Mutations in a nanobody against a DUF7166 domain-containing protein

The target was a DUF7166 domain-containing protein, possibly just one domain of it. The site was a glutamate-rich surface spanning a helix, neighbouring strands and their loops.

Target sequence: MEQEQKDVIQDIYTTLGTTVGDKATEYEHHFKEGHNEWTETVNREEHLQAMIEWAIQQIENNFDGVK

Starting nanobody: QVQLVESGGGSVQAGGSLRLSCAASGNIDSIHLMGWFRQAPGKEREGVAALRWRSGKTYYADSVKGRFTVSLDNAKNTVYLQMNSLKPEDTALYYCAASRWYNAELFYNGSRVNYWGQGTQVTVSA

Structure prediction before any mutation:
Amino acid sequence: MEQEQKDVIQDIYTTLGTTVGDKATEYEHHFKEGHNEWTETVNREEHLQAMIEWAIQQIENNFDGVK
Amino acid sequence: QVQLVESGGGSVQAGGSLRLSCAASGNIDSIHLMGWFRQAPGKEREGVAALRWRSGKTYYADSVKGRFTVSLDNAKNTVYLQMNSLKPEDTALYYCAASRWYNAELFYNGSRVNYWGQGTQVTVSA
Repeated sequence: MEQEQKDVIQDIYTTLGTTVGDKATEYEHHFKEGHNEWTETVNREEHLQAMIEWAIQQIENNFDGVK
Repeated sequence: QVQLVESGGGSVQAGGSLRLSCAASGNIDSIHLMGWFRQAPGKEREGVAALRWRSGKTYYADSVKGRFTVSLDNAKNTVYLQMNSLKPEDTALYYCAASRWYNAELFYNGSRVNYWGQGTQVTVSA
């Protein structure tokens, strides 16, 4: 496994670990589409869904044949 | 499986209004986002409006803000696009779309759309 792939796995591990421990009732998520930026306040259920989606995207973007 | 059925397209003169409907059926419990895309001849498909199914929060392309309104009727599992002050540049094939993903950016750019409708034509004459 190349160092770049190890770095991606470490980022996923650390981020998900932070997510497990960061227990709140509301979170701010920042979005950007083209020139538009906006913020949404989300509950923990939505936050967990978004973090899972982020991790899946990291795997797909950095590892061939996972899809 | 989720099926999306659009209706309400047609021809109007500039300044007119149309209301598009998209009825959703099937395994809709996991849908997080629904919305509308459009594609004019020779152009790339673009996001027009979206809404979060659970919260009702809405998003709009800059080109349609103030003129178009997306809304949800939970009882009918139907999403609407009210299009007012229509311009010739709004002429396009309009698609309903739905996603099981939460990420609005990936929905709006079309990369995480799970279900598409058949499309309904909107034609706006000068």

Every structure, and every verdict that a mutation strengthened, weakened or preserved binding, came from computation rather than measurement. Numbering runs sequentially along each chain, not by an antibody scheme. All mutations were in the binder, and each variant was compared with the reference, the best design up to that point.

1. Tyr102Ile seemed to enhance predicted affinity and became the reference. In CDR3, tyrosine had lain against target Val42 and Glu46. Isoleucine instead met Glu46, Gln49, Ala50 and Glu53, keeping the backbone hydrogen bond to Glu53. The compact, branched side chain probably fitted the helix better, although binder Glu105 lost its contact with target Phe31 and its bond to the Lys32 backbone.

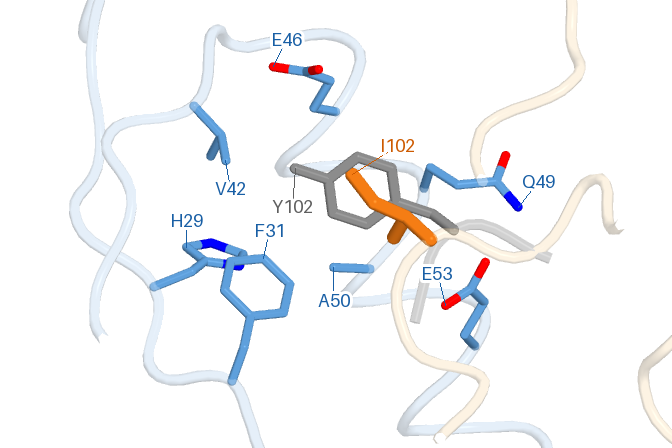
Tyr102Ile near target Val42, Glu46, Gln49, Ala50 and Glu53, with the old side chain gray, the new one orange and target residues blue. Dashes in these pictures mark polar contacts in a single prediction; the text follows the consensus of the predictions, so the two can differ.

2. With Phe107Tyr/Arg112Tyr, the binder was predicted to grip the target less well, and no reliable pose emerged. Both positions lie in CDR3. Phe107 had made no consistent contact, whereas Arg112 had formed a salt bridge with target Glu60. Losing that charge was the likelier cause, though neither mutation was tested alone.

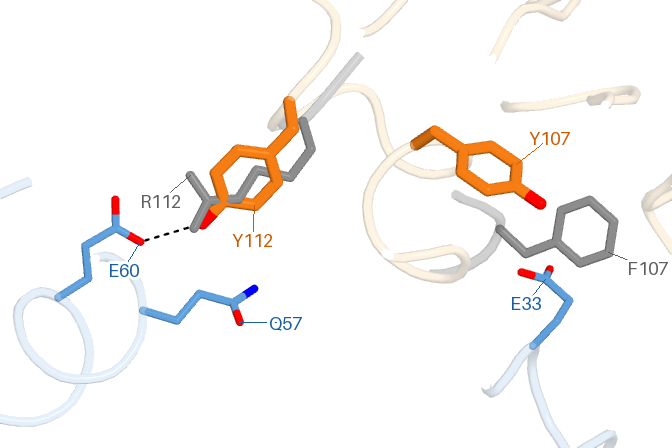
Phe107Tyr/Arg112Tyr with target Glu33, Gln57 and Glu60.

3. His32Tyr/Asn103Phe likely made a poorer binder than the reference, and its placement was uncertain. His32 in CDR1 had only grazed target Gln49, while Asn103 in CDR3 had bonded through its backbone to target Glu53. A bulky ring might have disturbed that close approach, but the pair left the cause open.

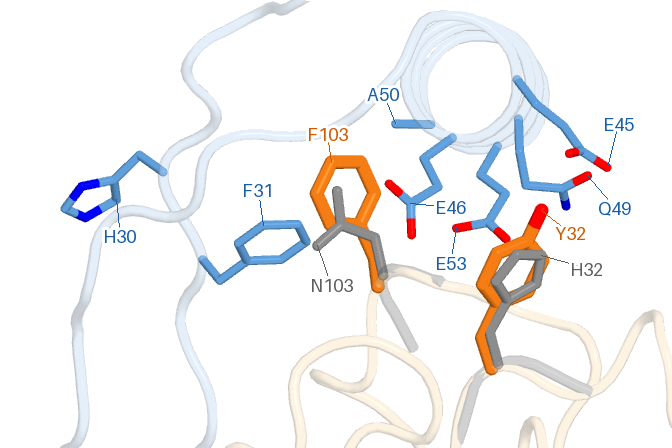
His32Tyr/Asn103Phe with target Phe31, Gln49, Ala50 and Glu53.

4. Arg52Phe/Tyr59Val was flagged for a large predicted affinity loss and could not be placed convincingly. In CDR2, Arg52 had paired with target Glu40, and Tyr59 had rested on target Trp38. Two nonpolar replacements plausibly suited these acidic strands poorly.

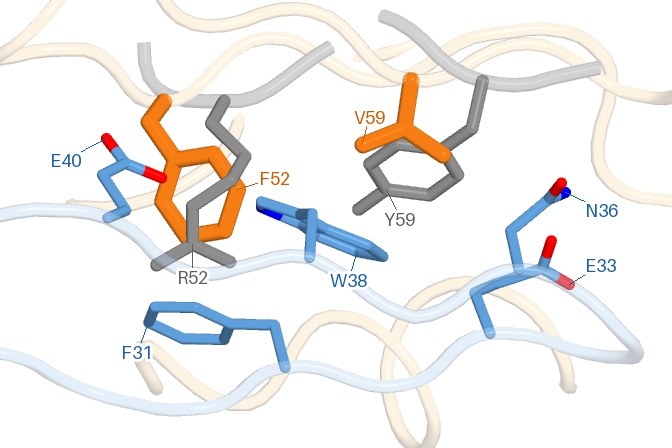
Arg52Phe/Tyr59Val with target Glu33, Trp38 and Glu40.

5. After His32Tyr/Lys57Arg, the binder showed a predicted gain in affinity, and both mutations were carried forward. Tyr32 turned a glancing contact with target Gln49 into firm packing. In CDR2, Arg57 kept lysine's contact with target Trp38 and added a salt bridge to Glu40, while binder Arg100 gained a backbone hydrogen bond to Gln49. Either mutation could have helped, and the result cast more suspicion on Phe103 in variant 3.

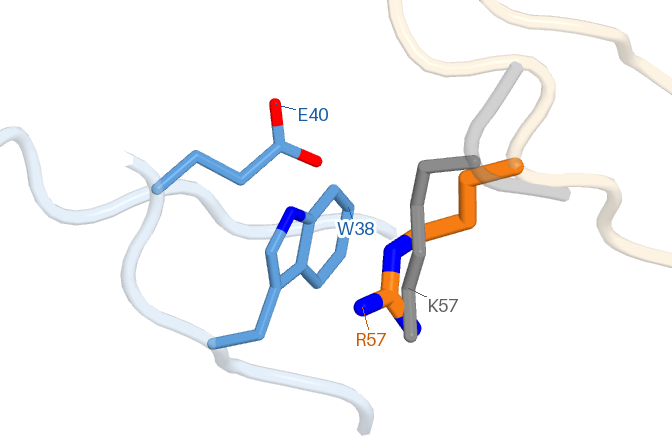
Lys57Arg with target Trp38 and Glu40.

6. Ser55Asn seemed to diminish predicted affinity. Both side chains at this CDR2 position merely brushed target Glu40. Binder Arg57 and Tyr59 gained contacts with Glu40, and Leu106 with target Gln57, while Tyr59 left target Glu33. These shifts did not clearly explain the loss.

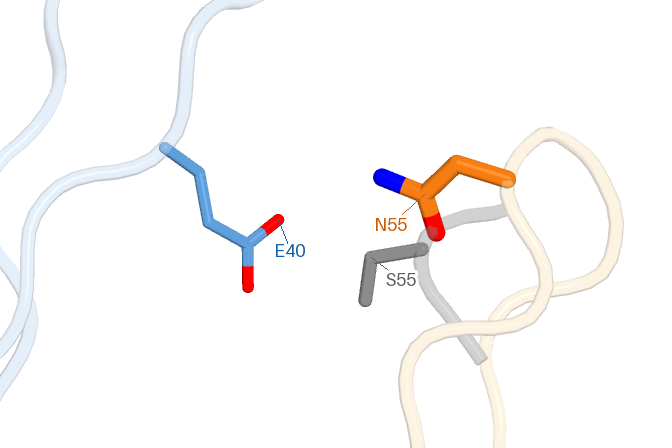
Ser55Asn beside target Glu40.

7. With Tyr59Arg, the modelled binder held the target less tightly. Tyrosine had by then covered target Glu33 and Asn36. Arginine kept only Glu33 and formed no salt bridge, and binder Glu105 slipped off target Lys32. Positive charge alone was apparently not enough, even beside a glutamate.

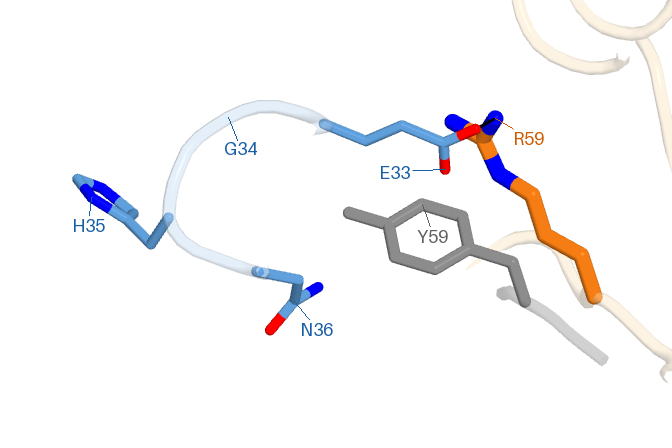
Tyr59Arg with target Glu33, Gly34, His35 and Asn36.

8. Arg57Lys/Arg112His gave what was likely a far poorer binder, with no dependable pose. Arg57 had engaged target Trp38 and Glu40, and Arg112 had bonded to target Gln57 and Glu60. Earlier references had accommodated Lys57, so suspicion fell mainly on the short, mostly neutral histidine, though the pair did not establish this.

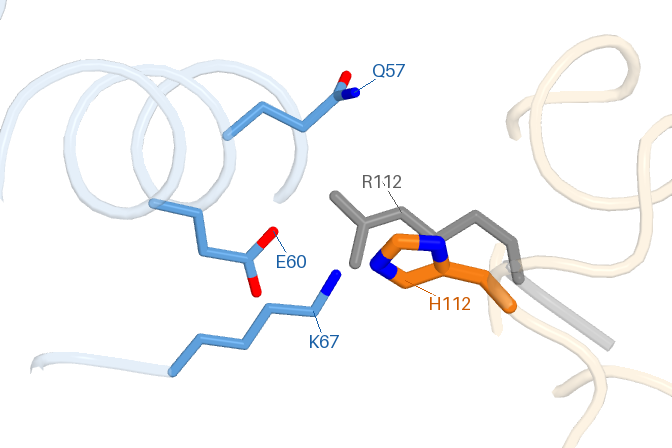
Arg112His with target Gln57, Glu60 and Lys67.

9. Arg54Trp/Tyr59Gln raised a flag for possible affinity loss in the prediction. Arg54 in CDR2 had formed salt bridges with target Glu45 and Glu46. Tryptophan gave these up, packing against Phe31 and Glu46 and hydrogen-bonding to Glu40. Gln59 retained target Glu33 but lost Asn36. The new aromatic contacts apparently failed to offset the combined losses.

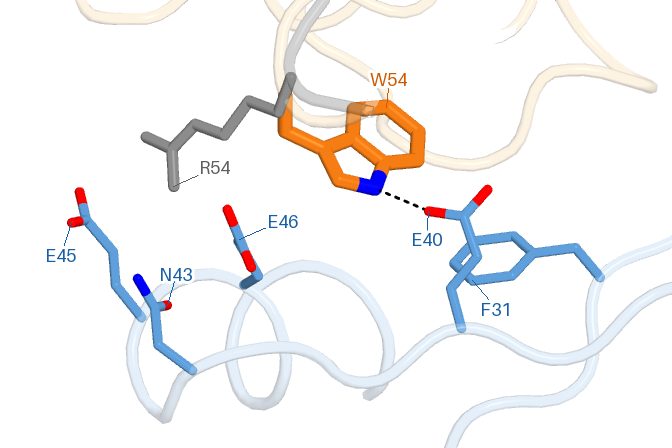
Arg54Trp with target Phe31, Glu40, Glu45 and Glu46.

10. After Arg52Glu, predicted affinity fell far below the reference, and the pose became unreliable. Arg52 had been lying against target Phe31, with Glu33 and Glu40 nearby. Reversing its charge probably introduced repulsion, besides removing a long side chain suited to packing on an aromatic ring.

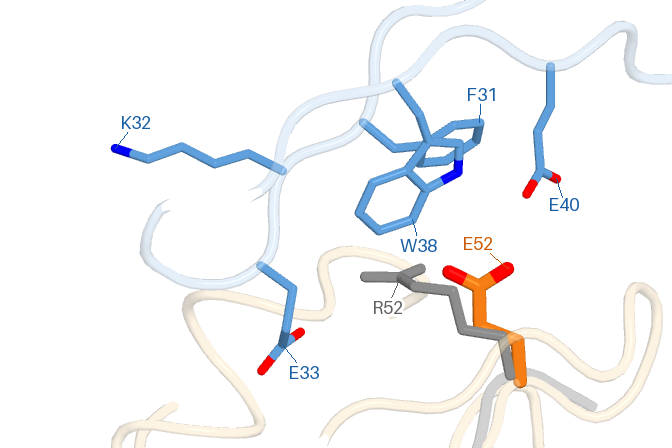
Arg52Glu, laid onto the earlier design's pose, with target Phe31, Glu33, Trp38 and Glu40.

11. Asn103Ile appeared to lower computed affinity. Isoleucine preserved the backbone bond to target Glu53 and added packing there, while binder Glu105 lost contact with target Lys32. A nonpolar side chain beside a carboxylate may have been a poor exchange for an amide able to donate hydrogen bonds.

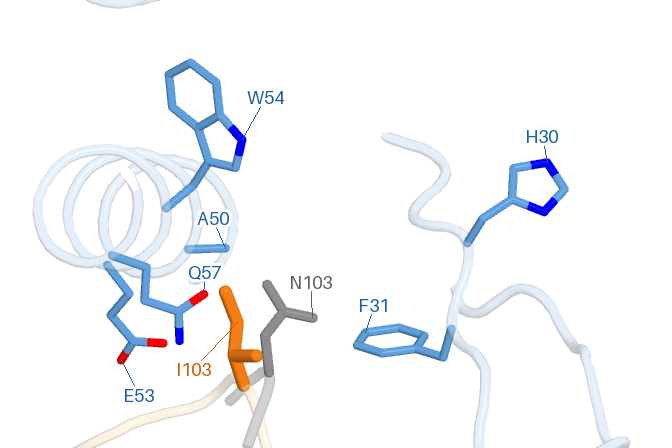
Asn103Ile with target Phe31, Ala50, Glu53 and Gln57.

12. With Ile102Tyr, the predicted grip weakened. Tyrosine kept target Phe31, Glu46 and Glu53, but traded Gln49 and Ala50 for Val42 and a hydrogen bond to Glu40. Binder Arg52, Arg57 and Tyr59 also gained Glu40 contacts, while Tyr59 lost Glu33 and Arg100 lost its bond to Gln49. Together with variant 1, this suggested that seating on the helix mattered more than extra contact with Glu40.

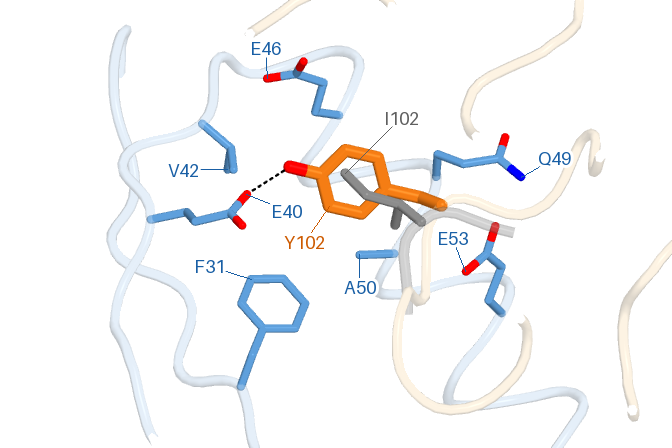
Ile102Tyr with target Phe31, Glu40, Val42, Gln49 and Ala50.

13. Glu105Asp/Tyr108Leu likely produced a weaker binder than the reference. In CDR3, the shorter Asp105 scarcely reached target Lys32, and Leu108 did not maintain tyrosine's contact with target Glu33. Binder Tyr59 also left Glu33. New contacts from Tyr32 to target Glu45 and from Arg57 to Glu40 apparently did not compensate for the looser hold around Glu33.

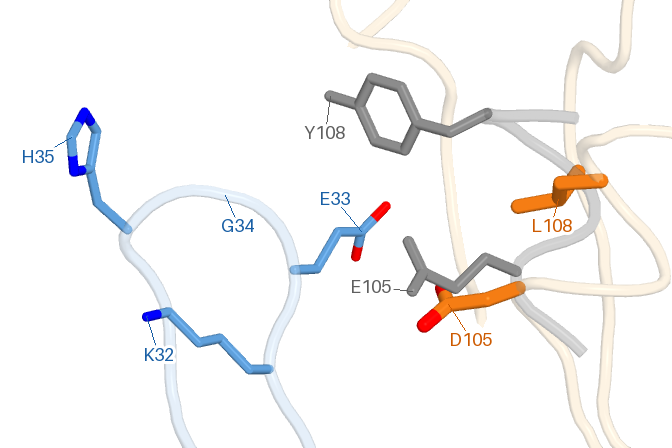
Glu105Asp/Tyr108Leu with target Lys32, Glu33, Gly34 and His35.

14. Arg52Ser/Trp101Gln was flagged for a steep drop in predicted affinity, and no trustworthy pose was found. Arg52 had contacted target Phe31, and Trp101 in CDR3 had covered Glu53 and Ile56 on the target helix. Smaller polar residues presumably weakened both anchors, in unknown proportion.

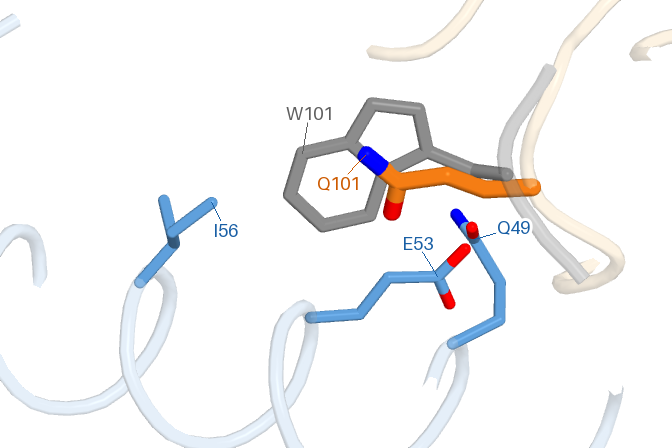
Trp101Gln, laid onto the earlier design's pose, with target Gln49, Glu53 and Ile56.

15. After Tyr59Asn/Glu105Asp, the binder gained predicted affinity and became the reference. Asn59 kept tyrosine's packing on target Glu33 and Asn36 and added hydrogen bonds to both. Asp105 moved from target Lys32 to Glu33 and bonded to the Gly34 backbone. Binder Phe107 gained contact with Gly34, and Asn103 made a further hydrogen bond to target Glu53. The two short polar residues may have worked together, since Asp105 had not reached Gly34 in variant 13.

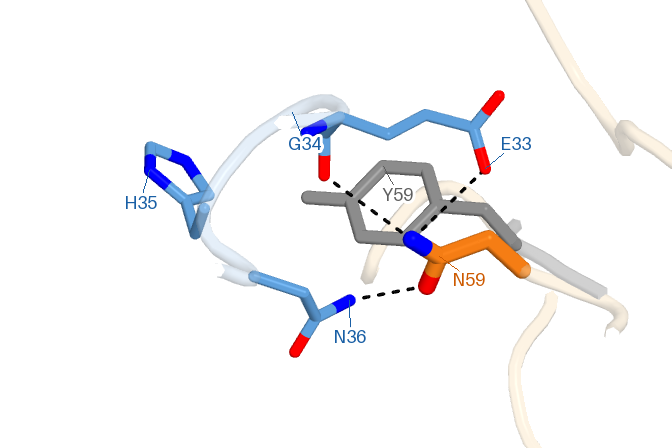
Tyr59Asn with target Glu33, Gly34, His35 and Asn36.

16. Asn103Gly/Phe107Asp seemed to reduce predicted affinity sharply. Glycine retained only the backbone bond to target Glu53, and Asp107 lost phenylalanine's contacts with target Glu33 and Gly34. Binder Asn59 also released Asn36, and Asp105 lost its bond to Gly34. Greater loop flexibility and an acid near Glu33 could both have contributed.

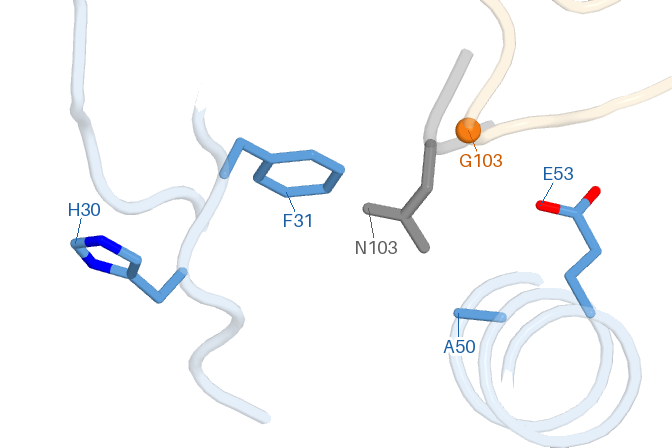
Asn103Gly with target His30, Phe31, Ala50 and Glu53.

The best design was variant 15, carrying His32Tyr/Lys57Arg/Tyr59Asn/Tyr102Ile/Glu105Asp. It was predicted to bind far better than the starting nanobody, with moderate confidence in the modelled interface.

Final sequence: QVQLVESGGGSVQAGGSLRLSCAASGNIDSIYLMGWFRQAPGKEREGVAALRWRSGRTNYADSVKGRFTVSLDNAKNTVYLQMNSLKPEDTALYYCAASRWINADLFYNGSRVNYWGQGTQVTVSA

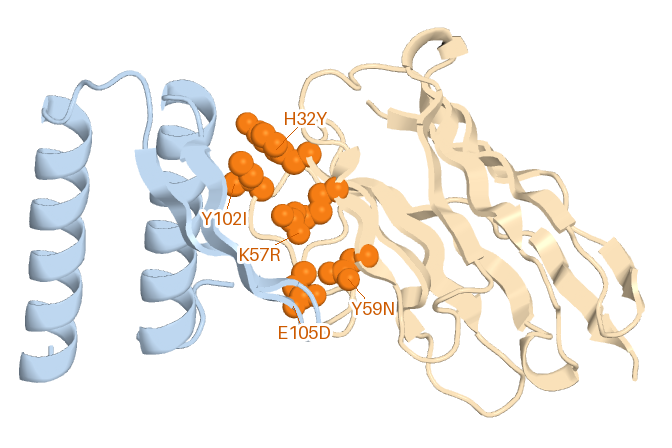
The final complex, with the target pale blue, the binder pale orange and side chains differing from the start as orange spheres.

Against the target helix, the predictions favored a branched hydrophobic residue, binder Ile102, over Phe31, Gln49 and Ala50. Beside it, Trp101 covered target Glu53 and Ile56, the polar Asn103 bonded to Glu53, and Tyr32 rested on Gln49. Around the target's Glu33–Asn36 turn, they favored short hydrogen-bonding side chains, Asn59 with Asp105, supported by the aromatic Phe107.

They also favored keeping the binder's arginines. In the final model, Arg52 paired with target Glu33, Arg54 with Glu45 and Glu46, and Arg112 with Glu60, while Arg57 lay on Trp38 without its earlier salt bridge. Only Arg52 was replaced alone, so the case for the others, as for Trp101, Tyr32 and Phe107, rested on paired mutations. The predictions argued most clearly against an acid at binder position 52, tyrosine at 102, isoleucine at 103, arginine at 59 and asparagine at 55.